The surface covered by the binder lay across several β-strands of a PilZ domain-containing protein from Myxococcia and extended onto the neighbouring loops and helices. It presented aromatic and aliphatic side chains alongside polar and charged ones. The binder, a 93-residue minibinder, rested against it through its third and fourth helices. All structures and effects on binding described here were computed, not measured.

Target sequence: MPIRKEKWTLLQVPVTLEASRATHRLASIFVSPGGVFVPGSLVLEAGQPVVVRFAVDGRAIVAHTEVRRALSLDEAAARGVDPSTAGVELRLVRMEGDGSQVLAEHIRKVIMESGGPDG

Starting binder sequence: SELERLTRELIRLMRRNVGGGPDPAAERTLDRMAAAARSPLERRFVATLKSLQHNFYAQYPDAGPGFEAQARQLIRAIEANFALFREEARRRQ

Backbone model:
Amino acid sequence: MPIRKEKWTLLQVPVTLEASRATHRLASIFVSPGGVFVPGSLVLEAGQPVVVRFAVDGRAIVAHTEVRRALSLDEAAARGVDPSTAGVELRLVRMEGDGSQVLAEHIRKVIMESGGPDG
Amino acid sequence: SELERLTRELIRLMRRNVGGGPDPAAERTLDRMAAAARSPLERRFVATLKSLQHNFYAQYPDAGPGFEAQARQLIRAIEANFALFREEARRRQ
């Protein structure tokens, strides 16, 4: 599935993704105020709770999410869709502490830094 | 390995075209990487990179003033995924 209409921000940081019986290490994710998109071929099911851990500007973020939709590499192949669409969209359920404010501030900084030349 | 060589070439190509938007040469290199991938670990690595590139450009269909900064983040994400892949490959030997 392509990224939804939300404006995603690519976040290149070490990420730990905890799904009930497994922990996954990631090198990047896409984030928005309402969600996380994990590119790749993780096998997760809709509705499954997932904890996402990473740091932004040295401050820890712990996001409690649930899988909104997932398409694994094997599922893409079985459906005949482009494997580059594989990924997991996570709906934000809650953030620990002030994580939402921390993340929103970082997203705003990234957007401002990517503004035009008159900045 | 051939996959690692192609990954380094991909990074070089993307760095030279950082402001240019989607690059057919980078896409062809990703396809060659997919053909070179043997193990499940290698196939997952390539799928992650293809998904990352596809989803990035889906939200930036037109290059604009902020595009270059975001494209540099994409290159860093590819580099970090490559490092993680190499670390995991060593652990499994």
């Amino acid at each position: 599935m392509p990224i939804r209409k939300e404006k995603w921000t690519l976040l290149q940081v070490p990420v730990t993704l905890e799904a009930s019986r497994a922990t996954h290490r990631l090198a990047s994710i896409f984030v928005s105020p309402g969600g996380v998109f994990v590119p790749g071929s993780l096998v997760l099911e809709a509705g499954q709770p997932v904890v996402v851990r990473f740091a932004v500007d040295g401050r820890a973020i712990v996001a409690h999410t649930e899988v909104r939709r997932a398409l694994s590499l094997d599922e893409a192949a079985a459906r005949g869709v482009d494997p580059s669409t594989a990924g997991v969209e996570l709906r934000l359920v809650r953030m620990e502490g002030d994580g939402s404010q921390v993340l929103a501030e970082h997203i705003r900084k990234v957007i401002m830094e990517s503004g035009g030349p008159d900045g | 390995s051939e996959l690692e060589r192609l990954t380094r070439e991909l990074i070089r190509l993307m760095r030279r075209n950082v402001g240019g938007g989607p690059d057919p040469a980078a896409e062809r290199t990703l396809d060659r990487m997919a053909a070179a991938a043997r193990s499940p670990l290698e196939r997952r690595f390539v799928a992650t990179l293809k998904s990352l590139q596809h989803n990035f450009y889906a939200q930036y269909p037109d290059a604009g003033p902020g595009f270059e900064a975001q494209a540099r983040q994409l290159i860093r994400a590819i580099e970090a995924n490559f490092a993680l892949f190499r670390e995991e490959a060593r652990r499994r030997q």

In the starting model, helix 3 met target W8, F30, F37 and P39, while helix 4 ran past target L10, Q12 and R25. Each mutant was made from, and compared with, the parent sequence, meaning the best design obtained up to that point. Edits always refer to the binder, and target residues are identified as such.

## Mutant 1: N55M

N55M replaced a helix 3 asparagine that lay against target F30 and F37. The edit was predicted to improve binding, and this mutant became the parent sequence. Methionine retained both phenylalanine contacts and also reached target W8, although binder H54 lost contact with target T85. A flexible, nonpolar side chain probably suited this aromatic cluster better than an amide, which is costly to bury without hydrogen-bond partners.

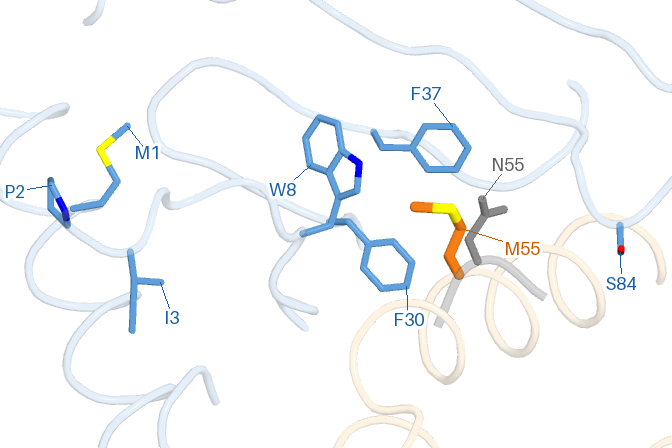
N55M beside target W8, F30 and F37, with the old side chain in gray, the new one in orange and the target's residues in blue. Each close-up shows one of several predicted models, with close polar atoms joined by dashes; a bond that most other predictions lack is treated as absent in the text.

## Mutant 2: R44E/F67Y

R44E/F67Y altered two peripheral residues: R44 grazed target S41 and L73, and F67 grazed target S114. Predicted binding was essentially unchanged, and the parent sequence was kept. E44 lay loosely against target S41 and L42, while Y67 had no lasting contact. Elsewhere, binder A69 met target S114 and binder E88 formed a salt bridge with target R25. These additions may have been too exposed to contribute much.

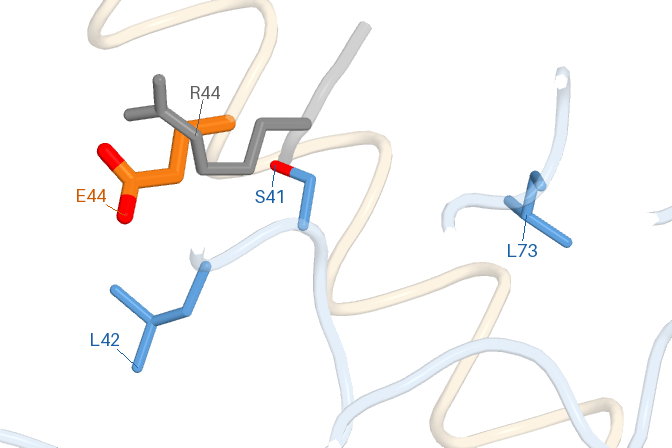
R44E with target S41, L42 and L73.

## Mutant 3: L52D/F67I

In L52D/F67I, the leucine resting on target F30 was exchanged along with the phenylalanine near target S114. The pair was predicted to impair binding and was not retained. D52 only skimmed target S28, F30 and P39, and I67 made no persistent contact, although binder Q70 gained a hydrogen bond to target E113. Placing a carboxylate beside a largely nonpolar patch was a plausible cost, but the two edits were not separated.

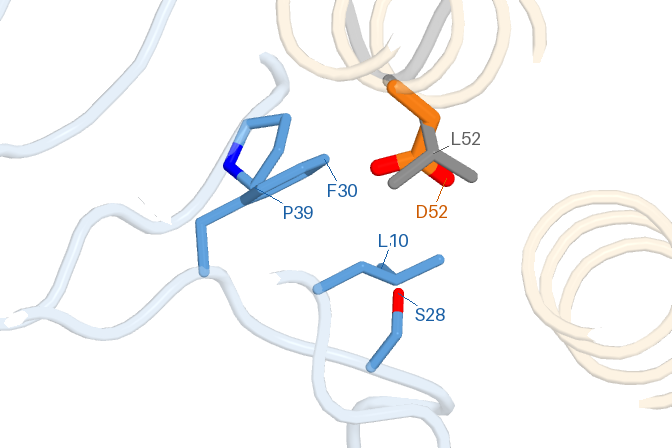
L52D among target L10, S28, F30 and P39.

## Mutant 4: A80I/L84D

A80I/L84D modified helix 4, where A80 lightly touched target Q12 and A27, and L84 lay across target R25, L26 and A27. The prediction was for impaired binding, so the parent sequence stood. I80 settled against target A27, but D84 had no stable partner, and binder E87 lost its salt bridge to target R25. Binder R91 also moved away from that arginine. Loss of the leucine's nonpolar contacts probably loosened this end of the helix.

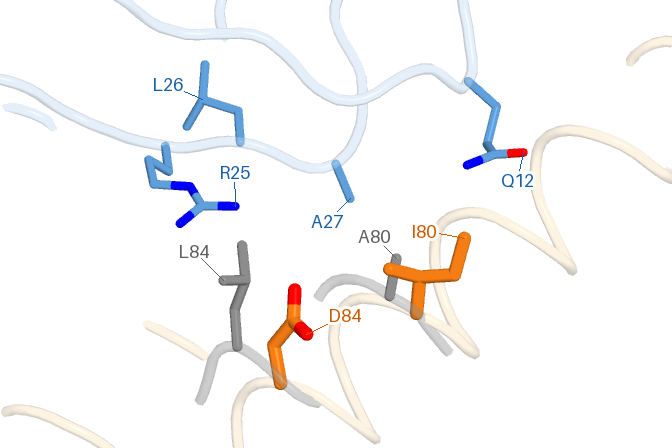
A80I and L84D with target Q12, R25, L26 and A27.

## Mutant 5: A47F/L84E

A47F/L84E combined an edit at the alanine touching target L73 with another replacement of the leucine on target R25, L26 and A27. This mutant was predicted to impair binding severely and was discarded. F47 contacted target L73 and P83, whereas E84 only brushed target A27, and binder E87 and R91 again parted from target R25. The resemblance to mutant 4 implicated position 84, although a cost from the larger residue at 47 could not be excluded.

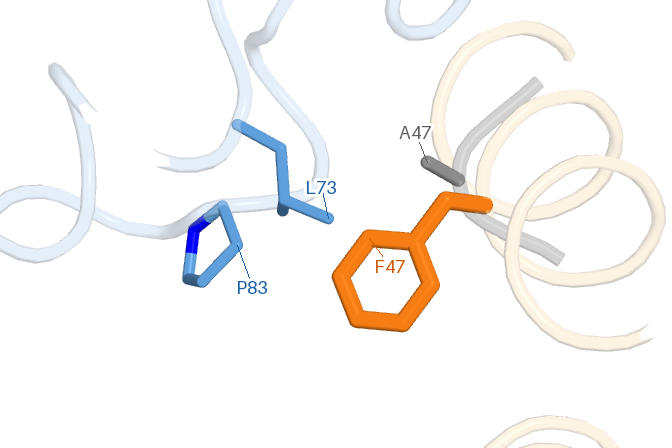
A47F beside target L73 and P83.

## Mutant 6: L52Y/F67E

L52Y/F67E returned to the leucine on target F30 and the phenylalanine bordering target S114. A large impairment of binding was predicted, and neither edit was kept. Y52 contacted target L10, S28, F30 and P39 and hydrogen-bonded to target S28, including its backbone. E67 had no regular partner, and binder L84 lost contact with target R25. The richer contacts at position 52 did not explain the result; crowding by the ring or the new charge at 67 may have outweighed them.

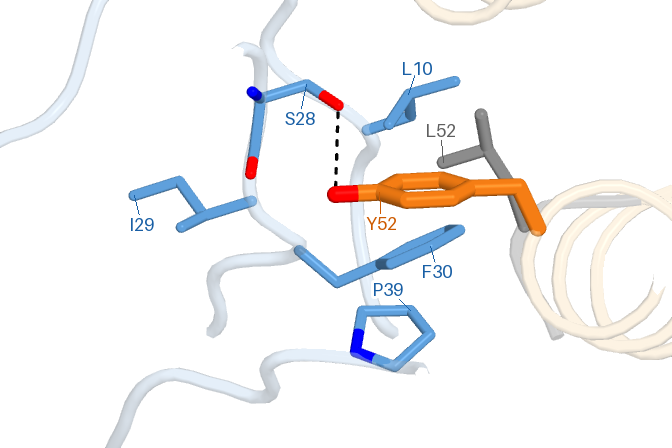
L52Y with target L10, S28, I29, F30 and P39.

## Mutant 7: Q59A

Q59A shortened a glutamine that touched target K7 and W8 and hydrogen-bonded to the latter's backbone. It was predicted to leave binding much as before and was not adopted. Alanine still touched target W8 but lacked the hydrogen bond. Binder H54 regained target T85, while binder L74 lost target L10. The hydrogen bond apparently offered little net benefit, perhaps because water could replace it.

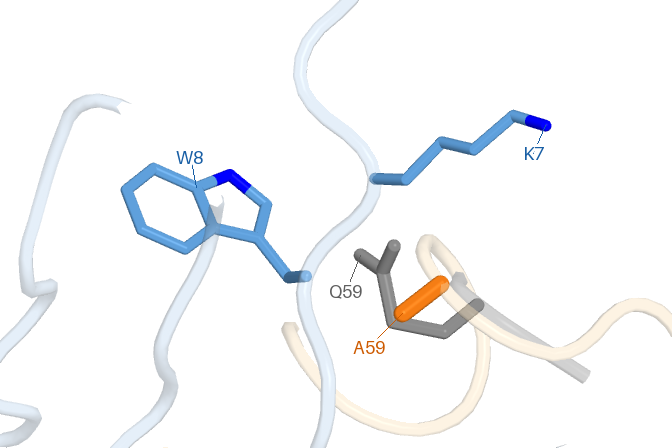
Q59A next to target K7 and W8.

## Mutant 8: L84V/E87D

L84V/E87D shortened both the leucine spanning target R25, L26 and A27 and the glutamate paired with target R25. Together, the edits were predicted to impair binding, leaving the parent sequence in place. V84 barely reached target A27, D87 formed no salt bridge, and binder R91 no longer lay near target R25. Since each edit preserved chemical character, the result suggested that reach mattered here, though valine's lower helix propensity may also have contributed.

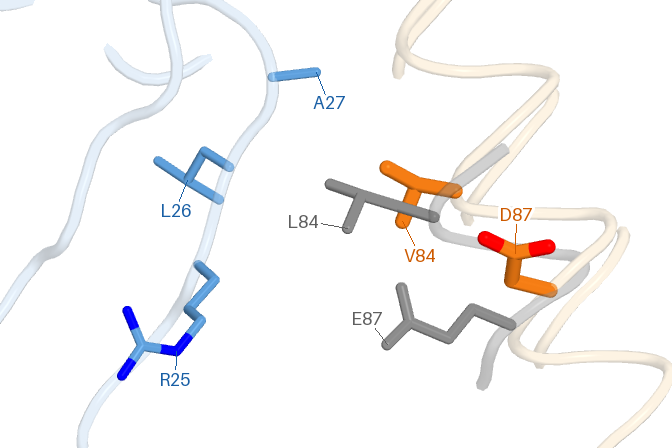
L84V and E87D facing target R25, L26 and A27.

## Mutant 9: R43M/L74Y

R43M/L74Y replaced an arginine at the edge of target L73 and a leucine lying on target L10. No appreciable change in binding was predicted, and the mutant was set aside. M43 had no sustained contact, while Y74 touched both target L10 and F30. Binder S51 gained a hydrogen bond to the backbone of target G40. Position 74 seemed to accommodate an aromatic ring without clear benefit.

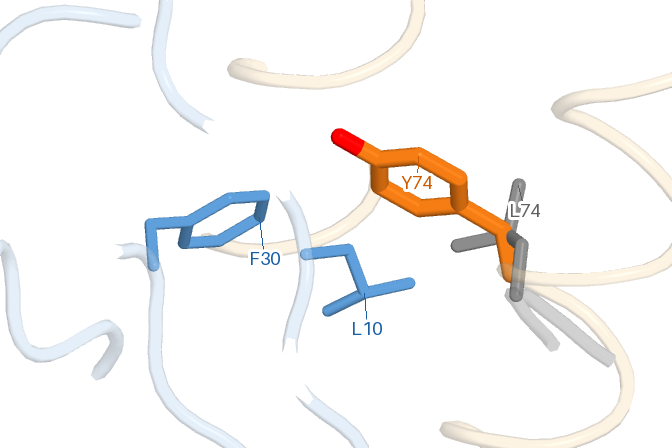
L74Y with target L10 and F30.

## Mutant 10: L52M/Q59F

L52M/Q59F changed the leucine on target F30 and the glutamine engaging target K7 and W8. The combination was predicted to impair binding and was dropped. M52 touched target F30 and P39, and F59 met target I3, W8 and F30 while giving up the backbone hydrogen bond. Binder M55 also reached target I3. Because Q59A had removed the same bond without evident cost, a poor fit of the new side chains around target F30 was a likelier explanation.

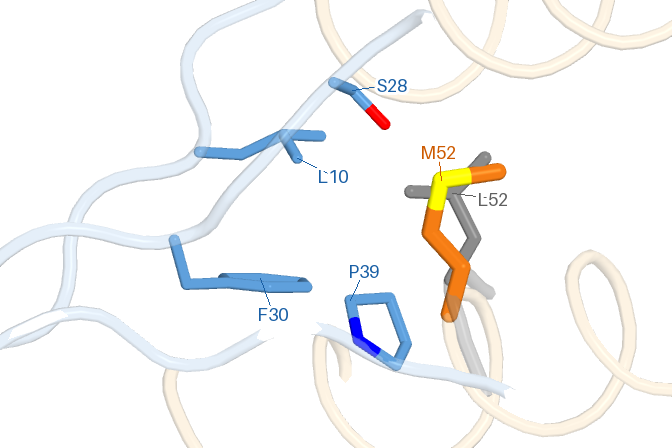
L52M among target L10, S28, F30 and P39.

## Mutant 11: R44N

R44N substituted the arginine that made glancing contact with target S41 and L73. Binding was predicted to remain about the same, so the parent sequence was retained. N44 hydrogen-bonded to the backbone of target S41, while binder A47 and T48 gained contacts with target G40 and P39, respectively. As in mutant 2, this edge of the interface appeared permissive, with new contacts bringing no clear advantage.

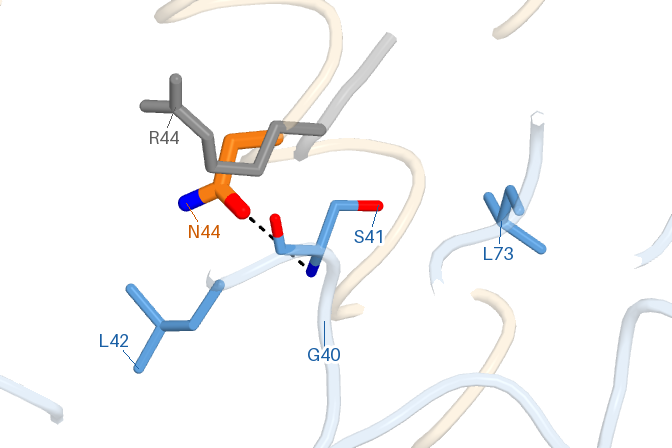
R44N beside target G40, S41, L42 and L73.

## Mutant 12: A47Y

A47Y enlarged the alanine adjoining target L73. The predicted effect on binding was negligible, and the edit was not carried forward. Tyrosine contacted target L73 and P83, as phenylalanine had, and binder H54 regained target T85. There was apparently room for a ring here, strengthening the inference that L84E had been the main liability in mutant 5.

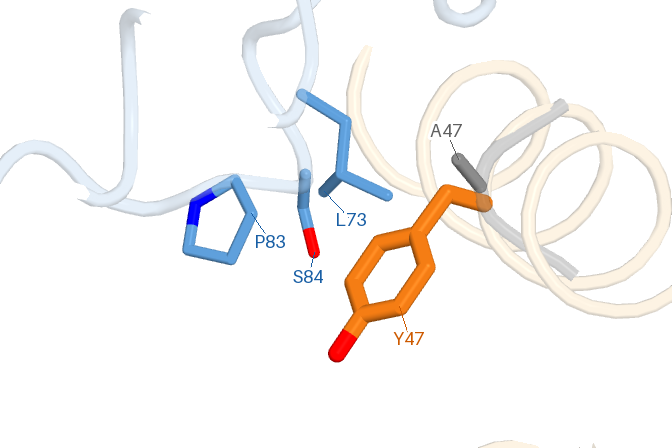
A47Y with target L73, P83 and S84.

## Mutant 13: L52F/F56M

L52F/F56M edited successive turns of helix 3, where L52 touched target F30 and F56 touched target L10 and F30. These edits were predicted to impair binding and were rejected. F52 spread across target L10, S28, F30 and P39, while M56 only grazed target F30. The binder shifted: its Q70 engaged target T9 and L10, its S51 lost the hydrogen bond to target A86, and its L84 left target R25 and L26. Either added bulk at 52 or removal of the ring at 56 could have displaced it.

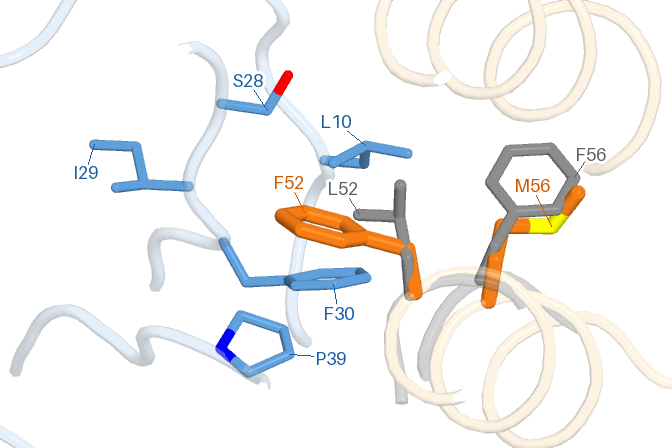
L52F and F56M with target L10, S28, F30 and P39.

## Mutant 14: L52Y/R91L

L52Y/R91L replaced the leucine on target F30 and an arginine lying close to the similarly charged target R25. Binding was predicted to be impaired, and the parent sequence remained. L91 removed the charge opposition but made no lasting contact. Y52 reproduced its interactions from mutant 6, while binder L84 lost target R25 and L26. Every mutant with a ring at 52 had thus eroded the contacts of L84, suggesting that bulk on helix 3 disturbed the seating of helix 4.

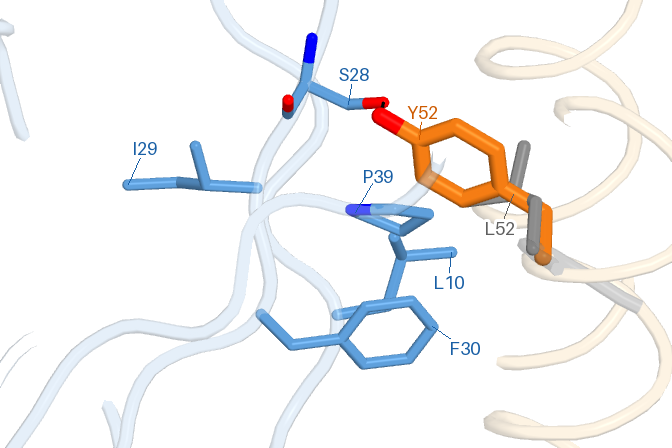
L52Y surrounded by target L10, S28, I29, F30 and P39.

## Mutant 15: R91E

R91E reversed the charge of the arginine near target R25. The edit was predicted neither to improve nor to impair binding appreciably, and it was not kept. E91 formed a salt bridge with target R25, and binder S51 hydrogen-bonded to the backbone of target G40. Near the helix terminus, solvent screening and side-chain mobility may have made both the original repulsion and the new attraction weak.

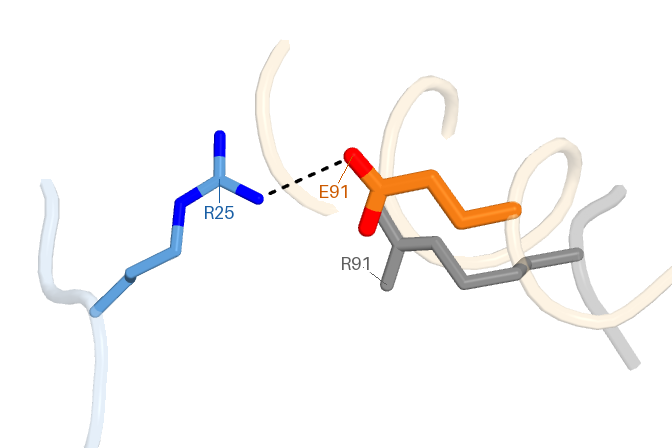
R91E and target R25.

## Mutant 16: H54A/M55P

H54A/M55P altered the histidine against target S84 and the methionine among target W8, F30 and F37. The mutant was predicted to impair binding greatly and went no further. A54 still touched target S84, but P55 contacted target F30 and S84, losing target W8 and F37. Binder L84 also lost target R25. Proline was the probable cause, since it lacks both methionine's reach and the backbone NH needed for helical hydrogen bonding, but H54A was not examined alone.

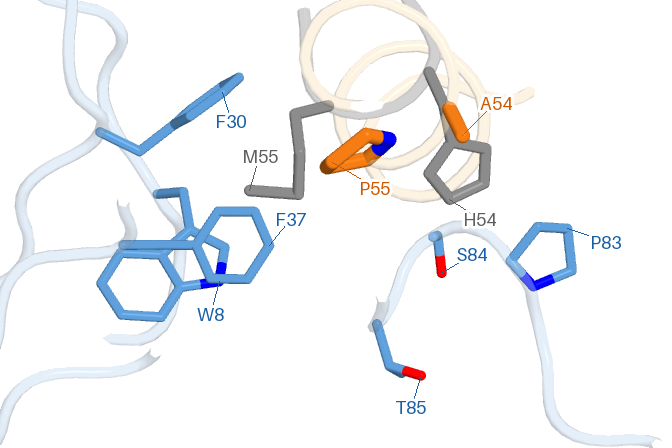
H54A and M55P with target W8, F30, F37 and S84.

## Mutant 17: R76E

R76E reversed the charge of a helix 4 arginine resting on target Q12. Predicted binding hardly moved, and the parent sequence was unchanged. E76 kept only a marginal contact with target Q12, and binder L74 lost target L10. Neither contact appeared essential, consistent with the loss of the latter in mutant 7.

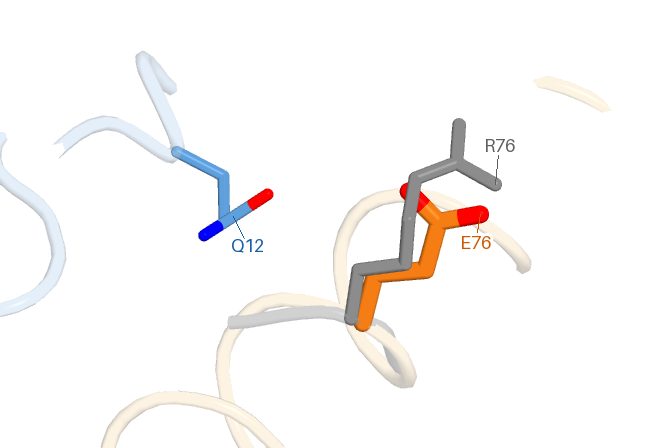
R76E beside target Q12.

## Mutant 18: V18P/L52A

V18P/L52A changed a loop valine with no regular target contact and the leucine on target F30. The pair was predicted to improve binding and became the parent sequence. P18 remained unengaged, A52 rested on target P39 instead of F30, and binder S51 gained the hydrogen bond to the backbone of target G40. That bond had also appeared in neutral and impaired mutants, so it could not alone explain the gain. A small, uncharged residue at 52 may have let helix 3 sit more comfortably, although proline could also have helped by stiffening the loop.

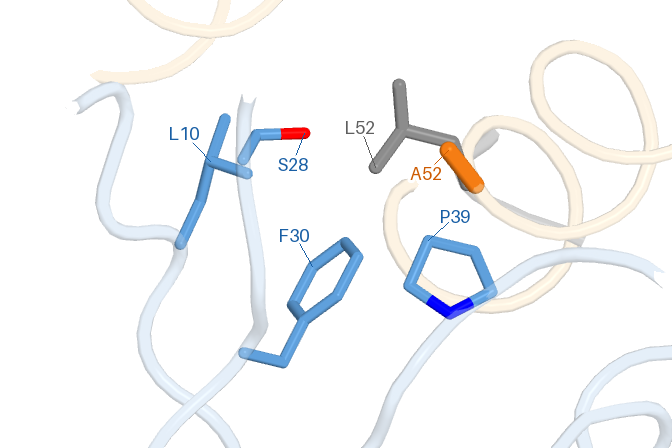
L52A with target L10, S28, F30 and P39.

## The final design and the target's preferences

The best design overall was mutant 18, which carried V18P/L52A/N55M and was predicted to bind far better than the starting sequence.

Final binder sequence: SELERLTRELIRLMRRNPGGGPDPAAERTLDRMAAAARSPLERRFVATLKSAQHMFYAQYPDAGPGFEAQARQLIRAIEANFALFREEARRRQ

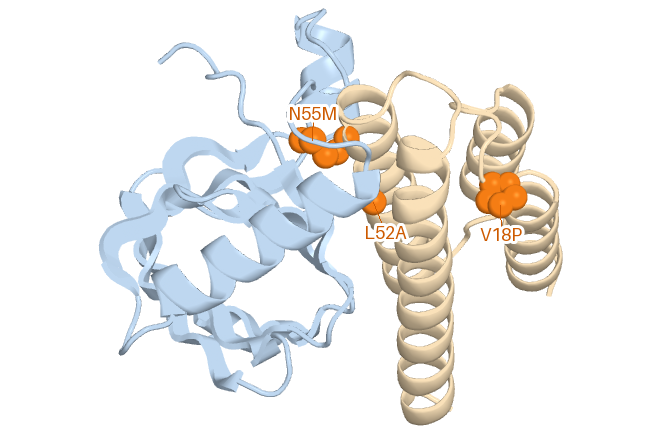
The final complex, with the target in pale blue, the binder in pale orange and the side chains changed by V18P/L52A/N55M as orange spheres.

The final interface was modelled with confidence. On helix 3, M55 lay among target W8, F30 and F37, S51 and A52 rested on target P39, and S51 hydrogen-bonded to the backbones of target G40 and A86. Binder K50, H54 and Q59 flanked this centre. On helix 4, L74 met target L10, R76 and A77 met target Q12, N81 met target A27, and L84 covered target R25 and L26.

The predictions favoured a flexible, nonpolar side chain such as methionine at binder position 55 and a hydrophobic residue with leucine's reach at 84. At 52 they favoured alanine, with proline at 18, although neither 52 nor 84 was ever edited alone. Positions 43, 44, 47, 59, 74, 76 and 91 tolerated at least one substitution, but added contacts or salt bridges there brought no clear predicted gain. The features to avoid, on this evidence, were aromatic, longer or acidic side chains at 52, acidic or shorter ones at 84, and proline within the binding stretch of helix 3.